Mutating a nanobody against a Streptomyces STAS domain protein

The surface this nanobody covered on its target, a STAS domain-containing protein from Streptomyces, was mostly helical. It mixed leucines, a valine and a methionine with small serines and threonines, bordered by loops carrying aspartates. Every structure and binding outcome here was computed, and none was measured.

Target: MFGLQVDHDPDGAVVRVEGDLDYETHRELVDAVTPLLTTGDAPRDRSAGLVRLNFAGLRCLDSSGLSALLLLRRRADEAGVRLVLEERPVALERVLEMTGTLGHLTAPEQASGGQGRPGTG

Starting nanobody: DVQLVESGGGLVQAGGSLRLSCAASGFTSSNTIMYWGRQAPGKGREWVSFIIRISGYTAYASSVKGRFTISRDNAKNTLYLQMNNLKPEDTALYYCAKLELSIDDVNWSWGQGTQVTVSS

Co-folded model of the target and the binder:
Amino acid sequence: MFGLQVDHDPDGAVVRVEGDLDYETHRELVDAVTPLLTTGDAPRDRSAGLVRLNFAGLRCLDSSGLSALLLLRRRADEAGVRLVLEERPVALERVLEMTGTLGHLTAPEQASGGQGRPGTG
Amino acid sequence: DVQLVESGGGLVQAGGSLRLSCAASGFTSSNTIMYWGRQAPGKGREWVSFIIRISGYTAYASSVKGRFTISRDNAKNTLYLQMNNLKPEDTALYYCAKLELSIDDVNWSWGQGTQVTVSS
């Protein structure tokens, strides 16, 4: 049984995901999270654009579910919102590692005072 | 079994362009993720780009973003990598890979690769 719970706290929004994230369910996640990434003209709360996706209840995902996570990460980056994937079960960790997407989904996007990416140097 | 055959590699001067192709045969499903990877001389393998079939989502390594474009032709079961503004650092064996990723099935297939050499 797939489920989503959205909570707000002083640090930002938390989206709790339960069940399978797959072809039948991935759009519900995207639809729930996308508005949190576009909070109007400017950040209104002290969290300064923080959204946490909590996967403690996640069972499995397929490529549709993975696509949803990657899309949300890209939208968060474009909006300047920090997206954090927390409490990832071992099964999720293994999928992210084997697909080569863990870095794309979890790397911090901190502005270190520069523009552009000078590469890996 | 799925076979992946790369083509389009060669020698090119820095600043030039190449387009790689990867023809896939055999079983493919909507749960497929297609990859381009590369291995430079004396270095480990790295993923360069991938595309998820069901969604069309694409991603790139930071070293190639803005210069390389992954695309696909699903009717021909063919993956492409358009490489522009090539640099000597892009010299590598380029290979494609395919992952079937579903709730119950994880299966990799690999190509043998095509050489790209960028001269300064």

Residues are numbered sequentially along each chain, without an antibody numbering scheme. Each mutant was made from the running best, initially the starting nanobody, whose binding loops are called CDR1, CDR2 and CDR3.

1. When tyrosine 35 went to arginine and isoleucine 103 to asparagine, predicted binding fell sharply. In CDR1, Tyr35 had hydrogen-bonded to the backbone of target Thr99, while Ile103 in CDR3 lay against target Cys60, Leu61 and Asp62. The mutant could not be placed reliably. Both mutations replaced largely nonpolar bulk with something more polar, and either could have been responsible.

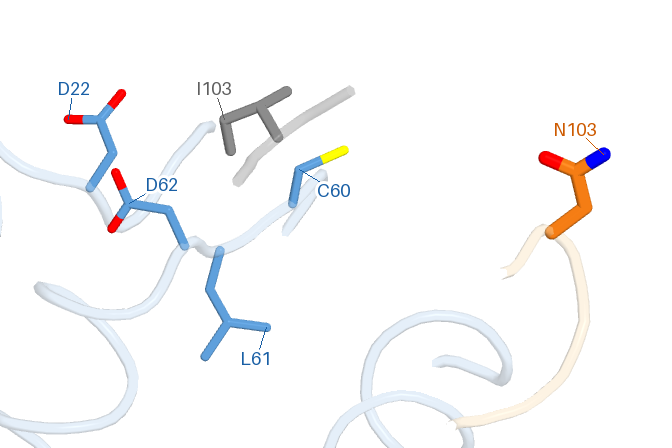
Isoleucine 103 (old side chain, gray) to asparagine (new, orange), overlaid on the earlier pose beside target Asp22, Cys60, Leu61 and Asp62 (blue). In every panel, a dashed line is a polar contact in that particular model; the discussion ignores those that don't recur across predictions.

2. Against the running best, the asparagine 31 to alanine mutant lost heavily on predicted affinity. Asn31 in CDR1 had hydrogen-bonded to target Ser63. Alanine's methyl group cannot do that, which may explain why no convincing complex emerged.

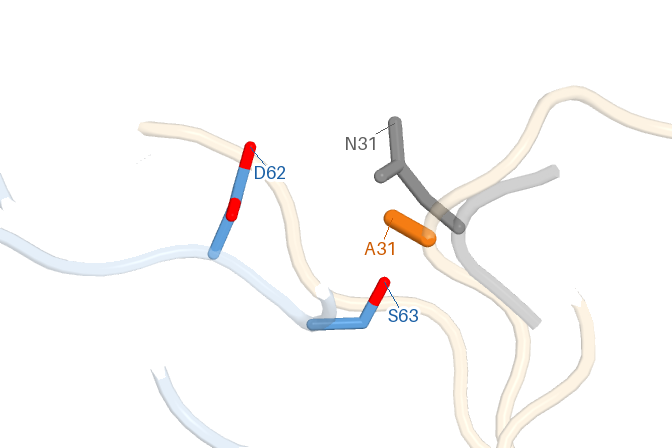
Asparagine 31 to alanine, overlaid on the earlier pose beside target Asp62 and Ser63.

3. Next came leucine 101 to threonine. Predicted verdict: a large loss. Leu101 in CDR3 had nestled against target Asp62, Ser63 and Val95, with a backbone-to-backbone hydrogen bond to Ser63. The mutant's placement was uncertain, perhaps because short, polar threonine filled that space poorly.

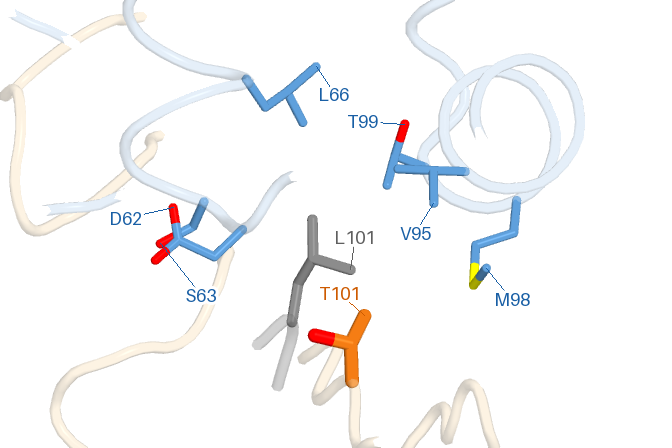
Leucine 101 to threonine, overlaid on the earlier pose near target Asp62, Ser63 and Val95.

4. Changing tyrosine 57 to tryptophan sent predicted binding steeply down. Tyr57 in CDR2 had rested on target Leu70, Leu71 and Arg74 and hydrogen-bonded to the Leu70 backbone. No dependable binding mode remained, possibly because tryptophan is bulkier and lacks the hydroxyl.

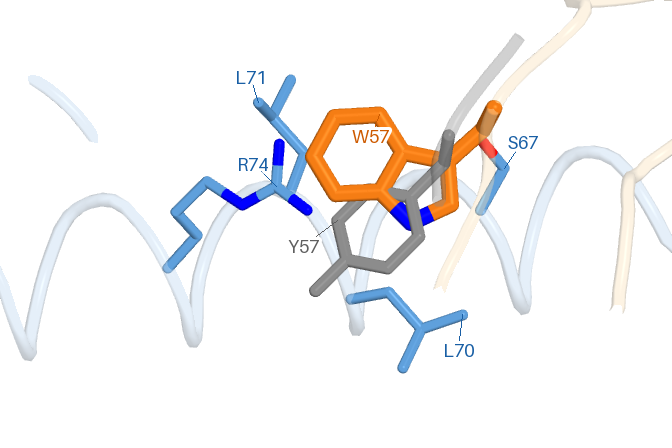
Tyrosine 57 to tryptophan, with target Ser67, Leu70, Leu71 and Arg74.

5. The mutant combining serine 30 to aspartate and tyrosine 35 to aspartate lost to the running best on predicted affinity. The nanobody sat differently, and its position 30 no longer brushed target Ser63. In place of the tyrosine's bond to target Thr99, Asp35 hydrogen-bonded to Ser63 and lay near target Asp62. Repulsion between those negative charges may have contributed, though neither mutation was tested alone.

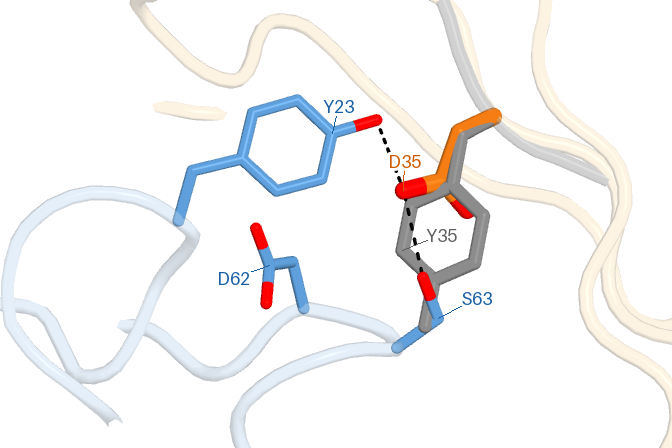
Tyrosine 35 to aspartate, with the old binder overlaid on the new pose near target Tyr23, Asp62 and Ser63.

6. For isoleucine 54 to valine, the computed verdict was a gain. Ile54 in CDR2 had leaned on target Ser64, whereas valine, one carbon smaller, only grazed target Ser63, Ser64 and Ser67. A smaller side chain may have sat more comfortably against this helix, although the contacts offered no clear reason. Val54 was carried forward.

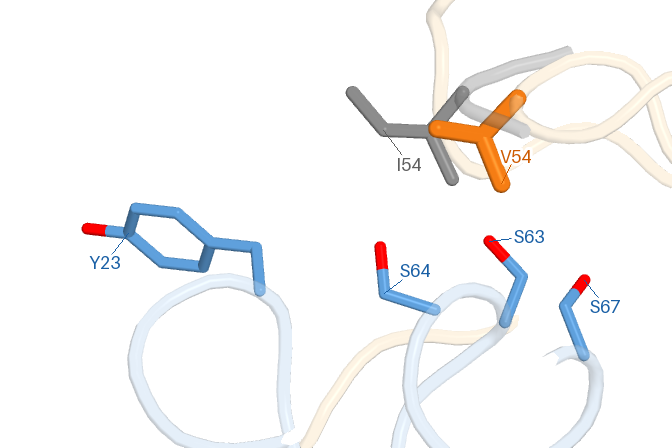
Isoleucine 54 to valine, with target Tyr23, Ser63, Ser64 and Ser67.

7. With serine 30 changed to tyrosine, predicted binding went up. This CDR1 position made only glancing contact with target Ser63 before and after, so the contacts did not explain the improvement. Tyr30 joined Val54 in the running best.

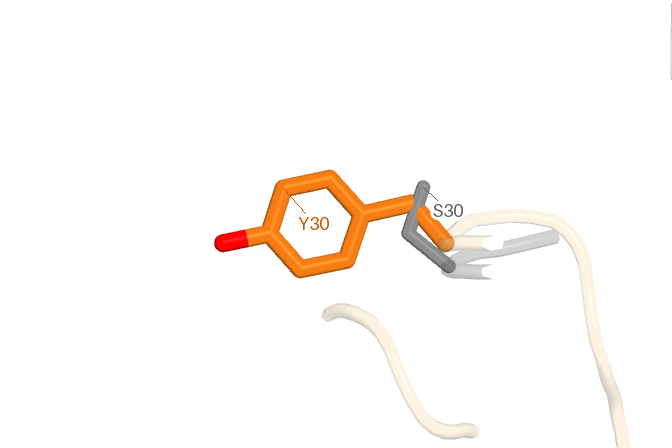
Serine 30 to tyrosine, with no target residue near enough to draw.

8. Against the running best, asparagine 31 to threonine plus tyrosine 57 to phenylalanine lost badly on modelled affinity. By now Asn31 only skimmed target Asp62 and Ser63, while Tyr57 lay on target Leu70 and Arg74 and hydrogen-bonded to the latter. The mutant had no trustworthy placement. Removing the tyrosine's hydroxyl was one plausible cause, but the threonine could also have mattered.

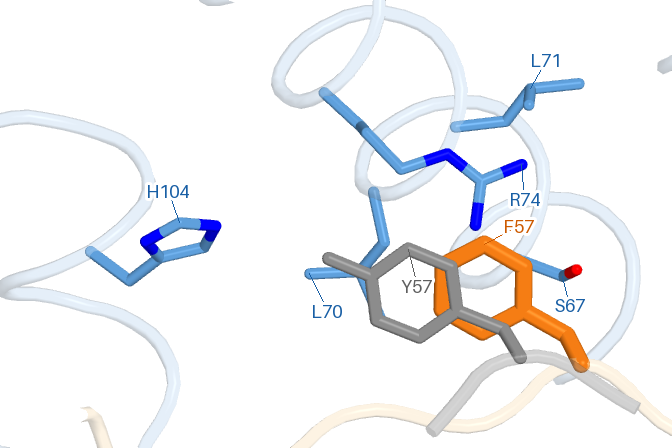
Tyrosine 57 to phenylalanine, near target Leu70, Leu71 and Arg74.

9. Phenylalanine 50 to threonine was paired with valine 54 to leucine. Predicted verdict: a large loss. In CDR2, Phe50 had covered target Leu70 and Thr101, and Val54 had lightly met target Ser63 and Ser64. The complex became uncertain, whether from losing the ring, enlarging position 54, or both.

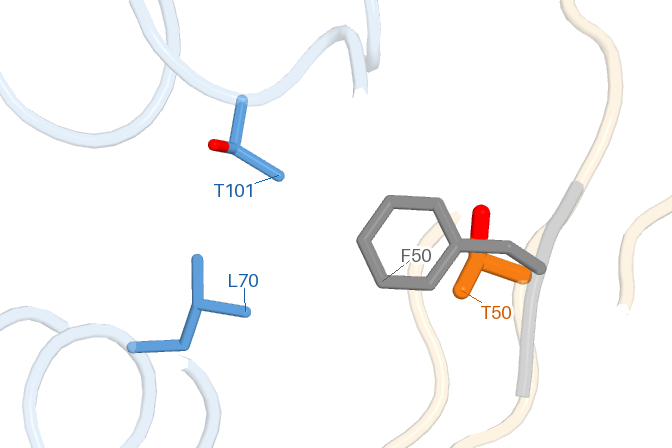
Phenylalanine 50 to threonine, overlaid on the earlier pose beside target Leu70 and Thr101.

10. When leucine 101 went to phenylalanine, expected binding dropped sharply. The ring still met target Asp62, Ser63 and Val95 and also reached Leu66, but the backbone hydrogen bond to Ser63 disappeared. Binder Asn31 gained contacts with Asp62 and Ser63, binder Ile33 shifted from Ser63 to target Thr99, and binder Ile103 lost target Asp20 and Asp22. The extra bulk may have nudged CDR3 out of position.

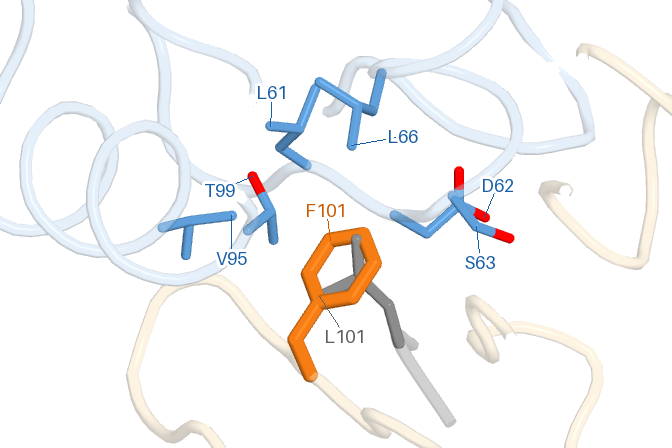
Leucine 101 to phenylalanine, near target Asp62, Ser63, Leu66 and Val95.

11. The mutant carrying isoleucine 33 to leucine and phenylalanine 50 to tyrosine fell far behind the running best on predicted affinity. Ile33 in CDR1 had pressed against target Ser63, and Phe50 against target Leu70 and Thr101. No reliable arrangement was found. Altered branching or a poorly accommodated hydroxyl could each have spoiled the fit.

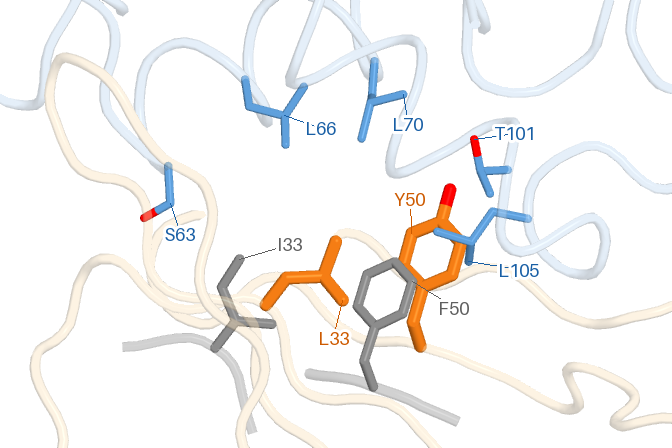
Phenylalanine 50 to tyrosine and isoleucine 33 to leucine, near target Ser63, Leu70 and Thr101.

12. Isoleucine 103 to leucine came with aspartate 105 to serine. Computed verdict: a gain. Leu103 kept the isoleucine's contacts with target Asp20, Asp22, Cys60 and Leu61, though not Asp62, and binder Tyr30 now rested on target Tyr23. Position 105 had no consistent target contact either way. Leucine's shape or the removal of a negative charge from a loop facing aspartates might have helped. Both mutations were kept.

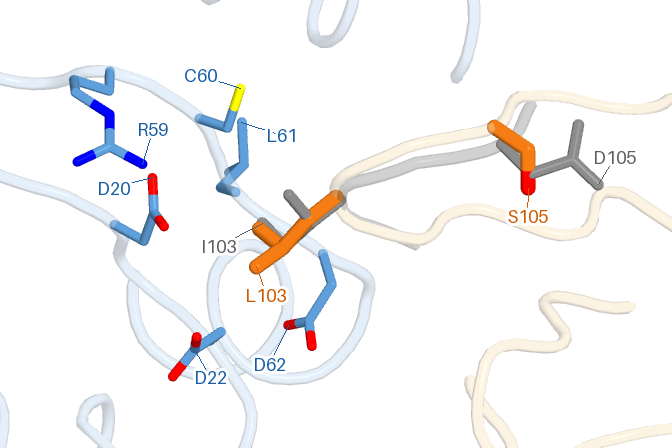
Isoleucine 103 to leucine and aspartate 105 to serine, with target Asp20, Asp22, Cys60 and Leu61.

13. Changing serine 55 to threonine and tyrosine 57 to proline drove predicted binding far down. Ser55 had hydrogen-bonded to target Ser67, and Tyr57 had engaged target Leu70 and Arg74. The mutant's position on the target was unresolved. Proline removes the aromatic ring and constrains the backbone, making it a suspect, but its effect was not isolated.

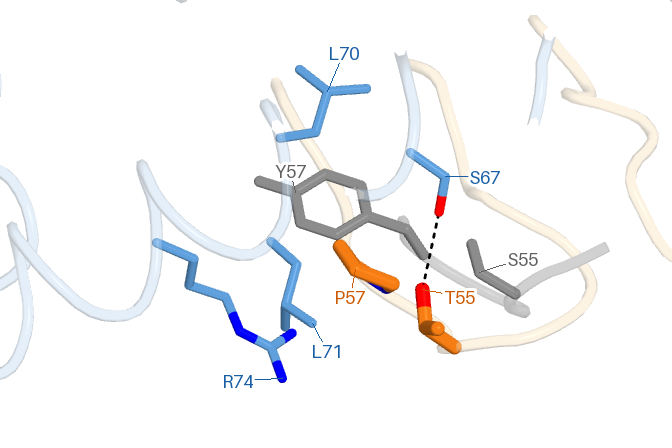
Tyrosine 57 to proline and serine 55 to threonine, with target Ser67, Leu70, Leu71 and Arg74.

14. Against the running best, tyrosine 30 to isoleucine plus alanine 59 to histidine won on predicted affinity. Ile30 gave up target Tyr23 and merely brushed Ser63, while His59 in CDR2 settled against target His104, which alanine had scarcely reached. Contact with target Leu66 passed from binder Leu101 to Ile52, and binder Tyr57 lost its hydrogen bond to Arg74. The histidine pairing may have helped, though the credit could not be divided. Both mutations were carried forward.

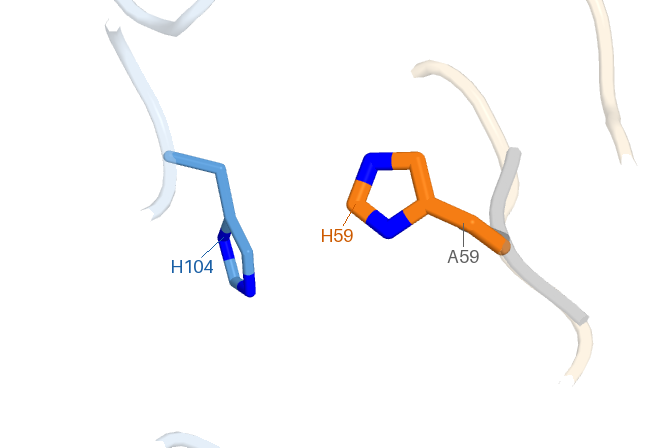
Alanine 59 to histidine, with target His104.

15. For tryptophan 108 to serine, the predicted verdict was a large loss. Trp108 in CDR3 had only grazed target Met98 and Gly121, and serine still grazed Met98. Elsewhere, however, binder Tyr35 lost its packing against target Thr99, and framework residues Arg45 and Trp47 lost theirs against target Pro118. The tryptophan may have braced this face of the nanobody.

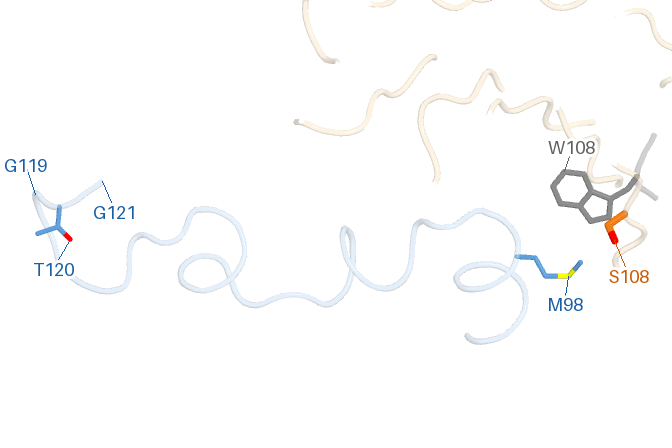
Tryptophan 108 to serine, with target Met98, Gly119, Thr120 and Gly121.

16. When isoleucine 52 went to valine and threonine 58 to lysine, modelled binding fell steeply. Ile52 had fitted against target Leu66 and Ser67, but valine only skimmed Ser63 and Ser67. Thr58's backbone hydrogen bond to target Arg74 gave way to a faint contact, and binder Val54 lost its hold on target Tyr23. Reduced nonpolar contact or a positive charge near arginine could each have hurt.

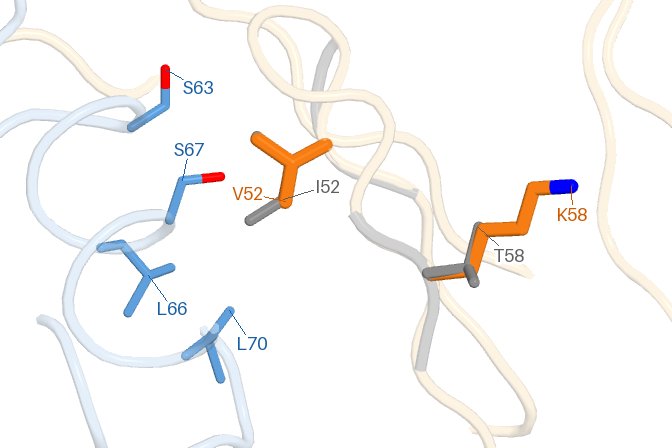
Isoleucine 52 to valine and threonine 58 to lysine, with target Ser63, Leu66, Ser67 and Leu70.

17. Tried against the current running best, leucine 101 to threonine lost heavily on predicted affinity. Leu101 had still contacted target Asp62, Ser63 and Val95 and held its backbone bond to Ser63. As in mutant 3, no credible complex emerged, suggesting that gains elsewhere had not made this leucine dispensable.

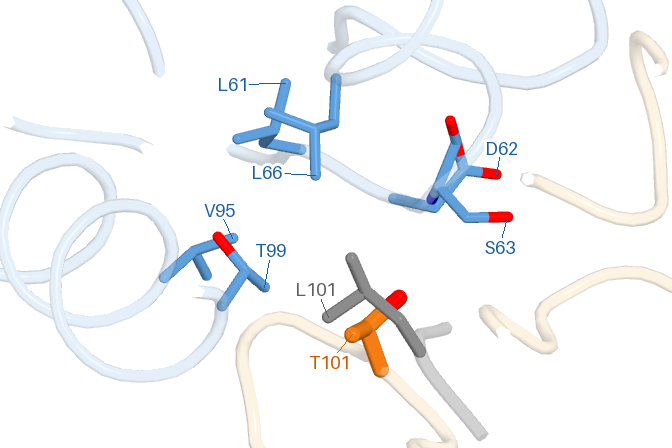
Leucine 101 to threonine, near target Asp62, Ser63, Leu66 and Val95.

The overall best was mutant 14, carrying serine 30 to isoleucine, isoleucine 54 to valine, alanine 59 to histidine, isoleucine 103 to leucine and aspartate 105 to serine. Its interface was modelled with confidence, and it was predicted to bind far better than the start.

Final nanobody: DVQLVESGGGLVQAGGSLRLSCAASGFTSINTIMYWGRQAPGKGREWVSFIIRVSGYTHYASSVKGRFTISRDNAKNTLYLQMNNLKPEDTALYYCAKLELSLDSVNWSWGQGTQVTVSS

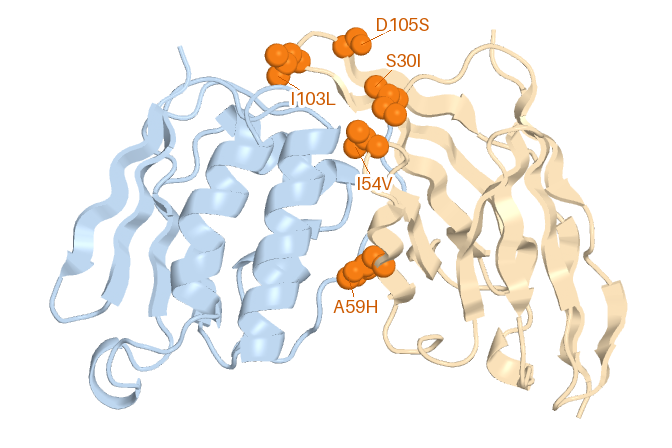
The whole final complex, with the target pale blue, the binder pale orange and the side chains that differ from the start as orange spheres.

In CDR3, the predictions favored medium-sized nonpolar side chains: Leu101 against target Ser63 and Val95, Leu103 along the loops around target Asp22 and Leu61, and Val106 on target Met98. In CDR2, they favored a design with Phe50, Ile52 and Tyr57 along the target helix from Leu66 to Arg74, a compact Val54, and His59 against target His104. Binder Tyr35, Ser55 and Thr58 supplied hydrogen bonds, while framework Arg45, Trp47 and Trp110 met the target's tail around Pro118.

Single mutations argued for keeping leucine at binder position 101 over threonine or phenylalanine, tyrosine at 57 over tryptophan, asparagine at 31 over alanine, and tryptophan at 108 over serine. More tentatively, since these came in pairs, the predictions favored avoiding charges at 35 and 58, polar replacements at 50 and 103, and a shorter side chain at 52.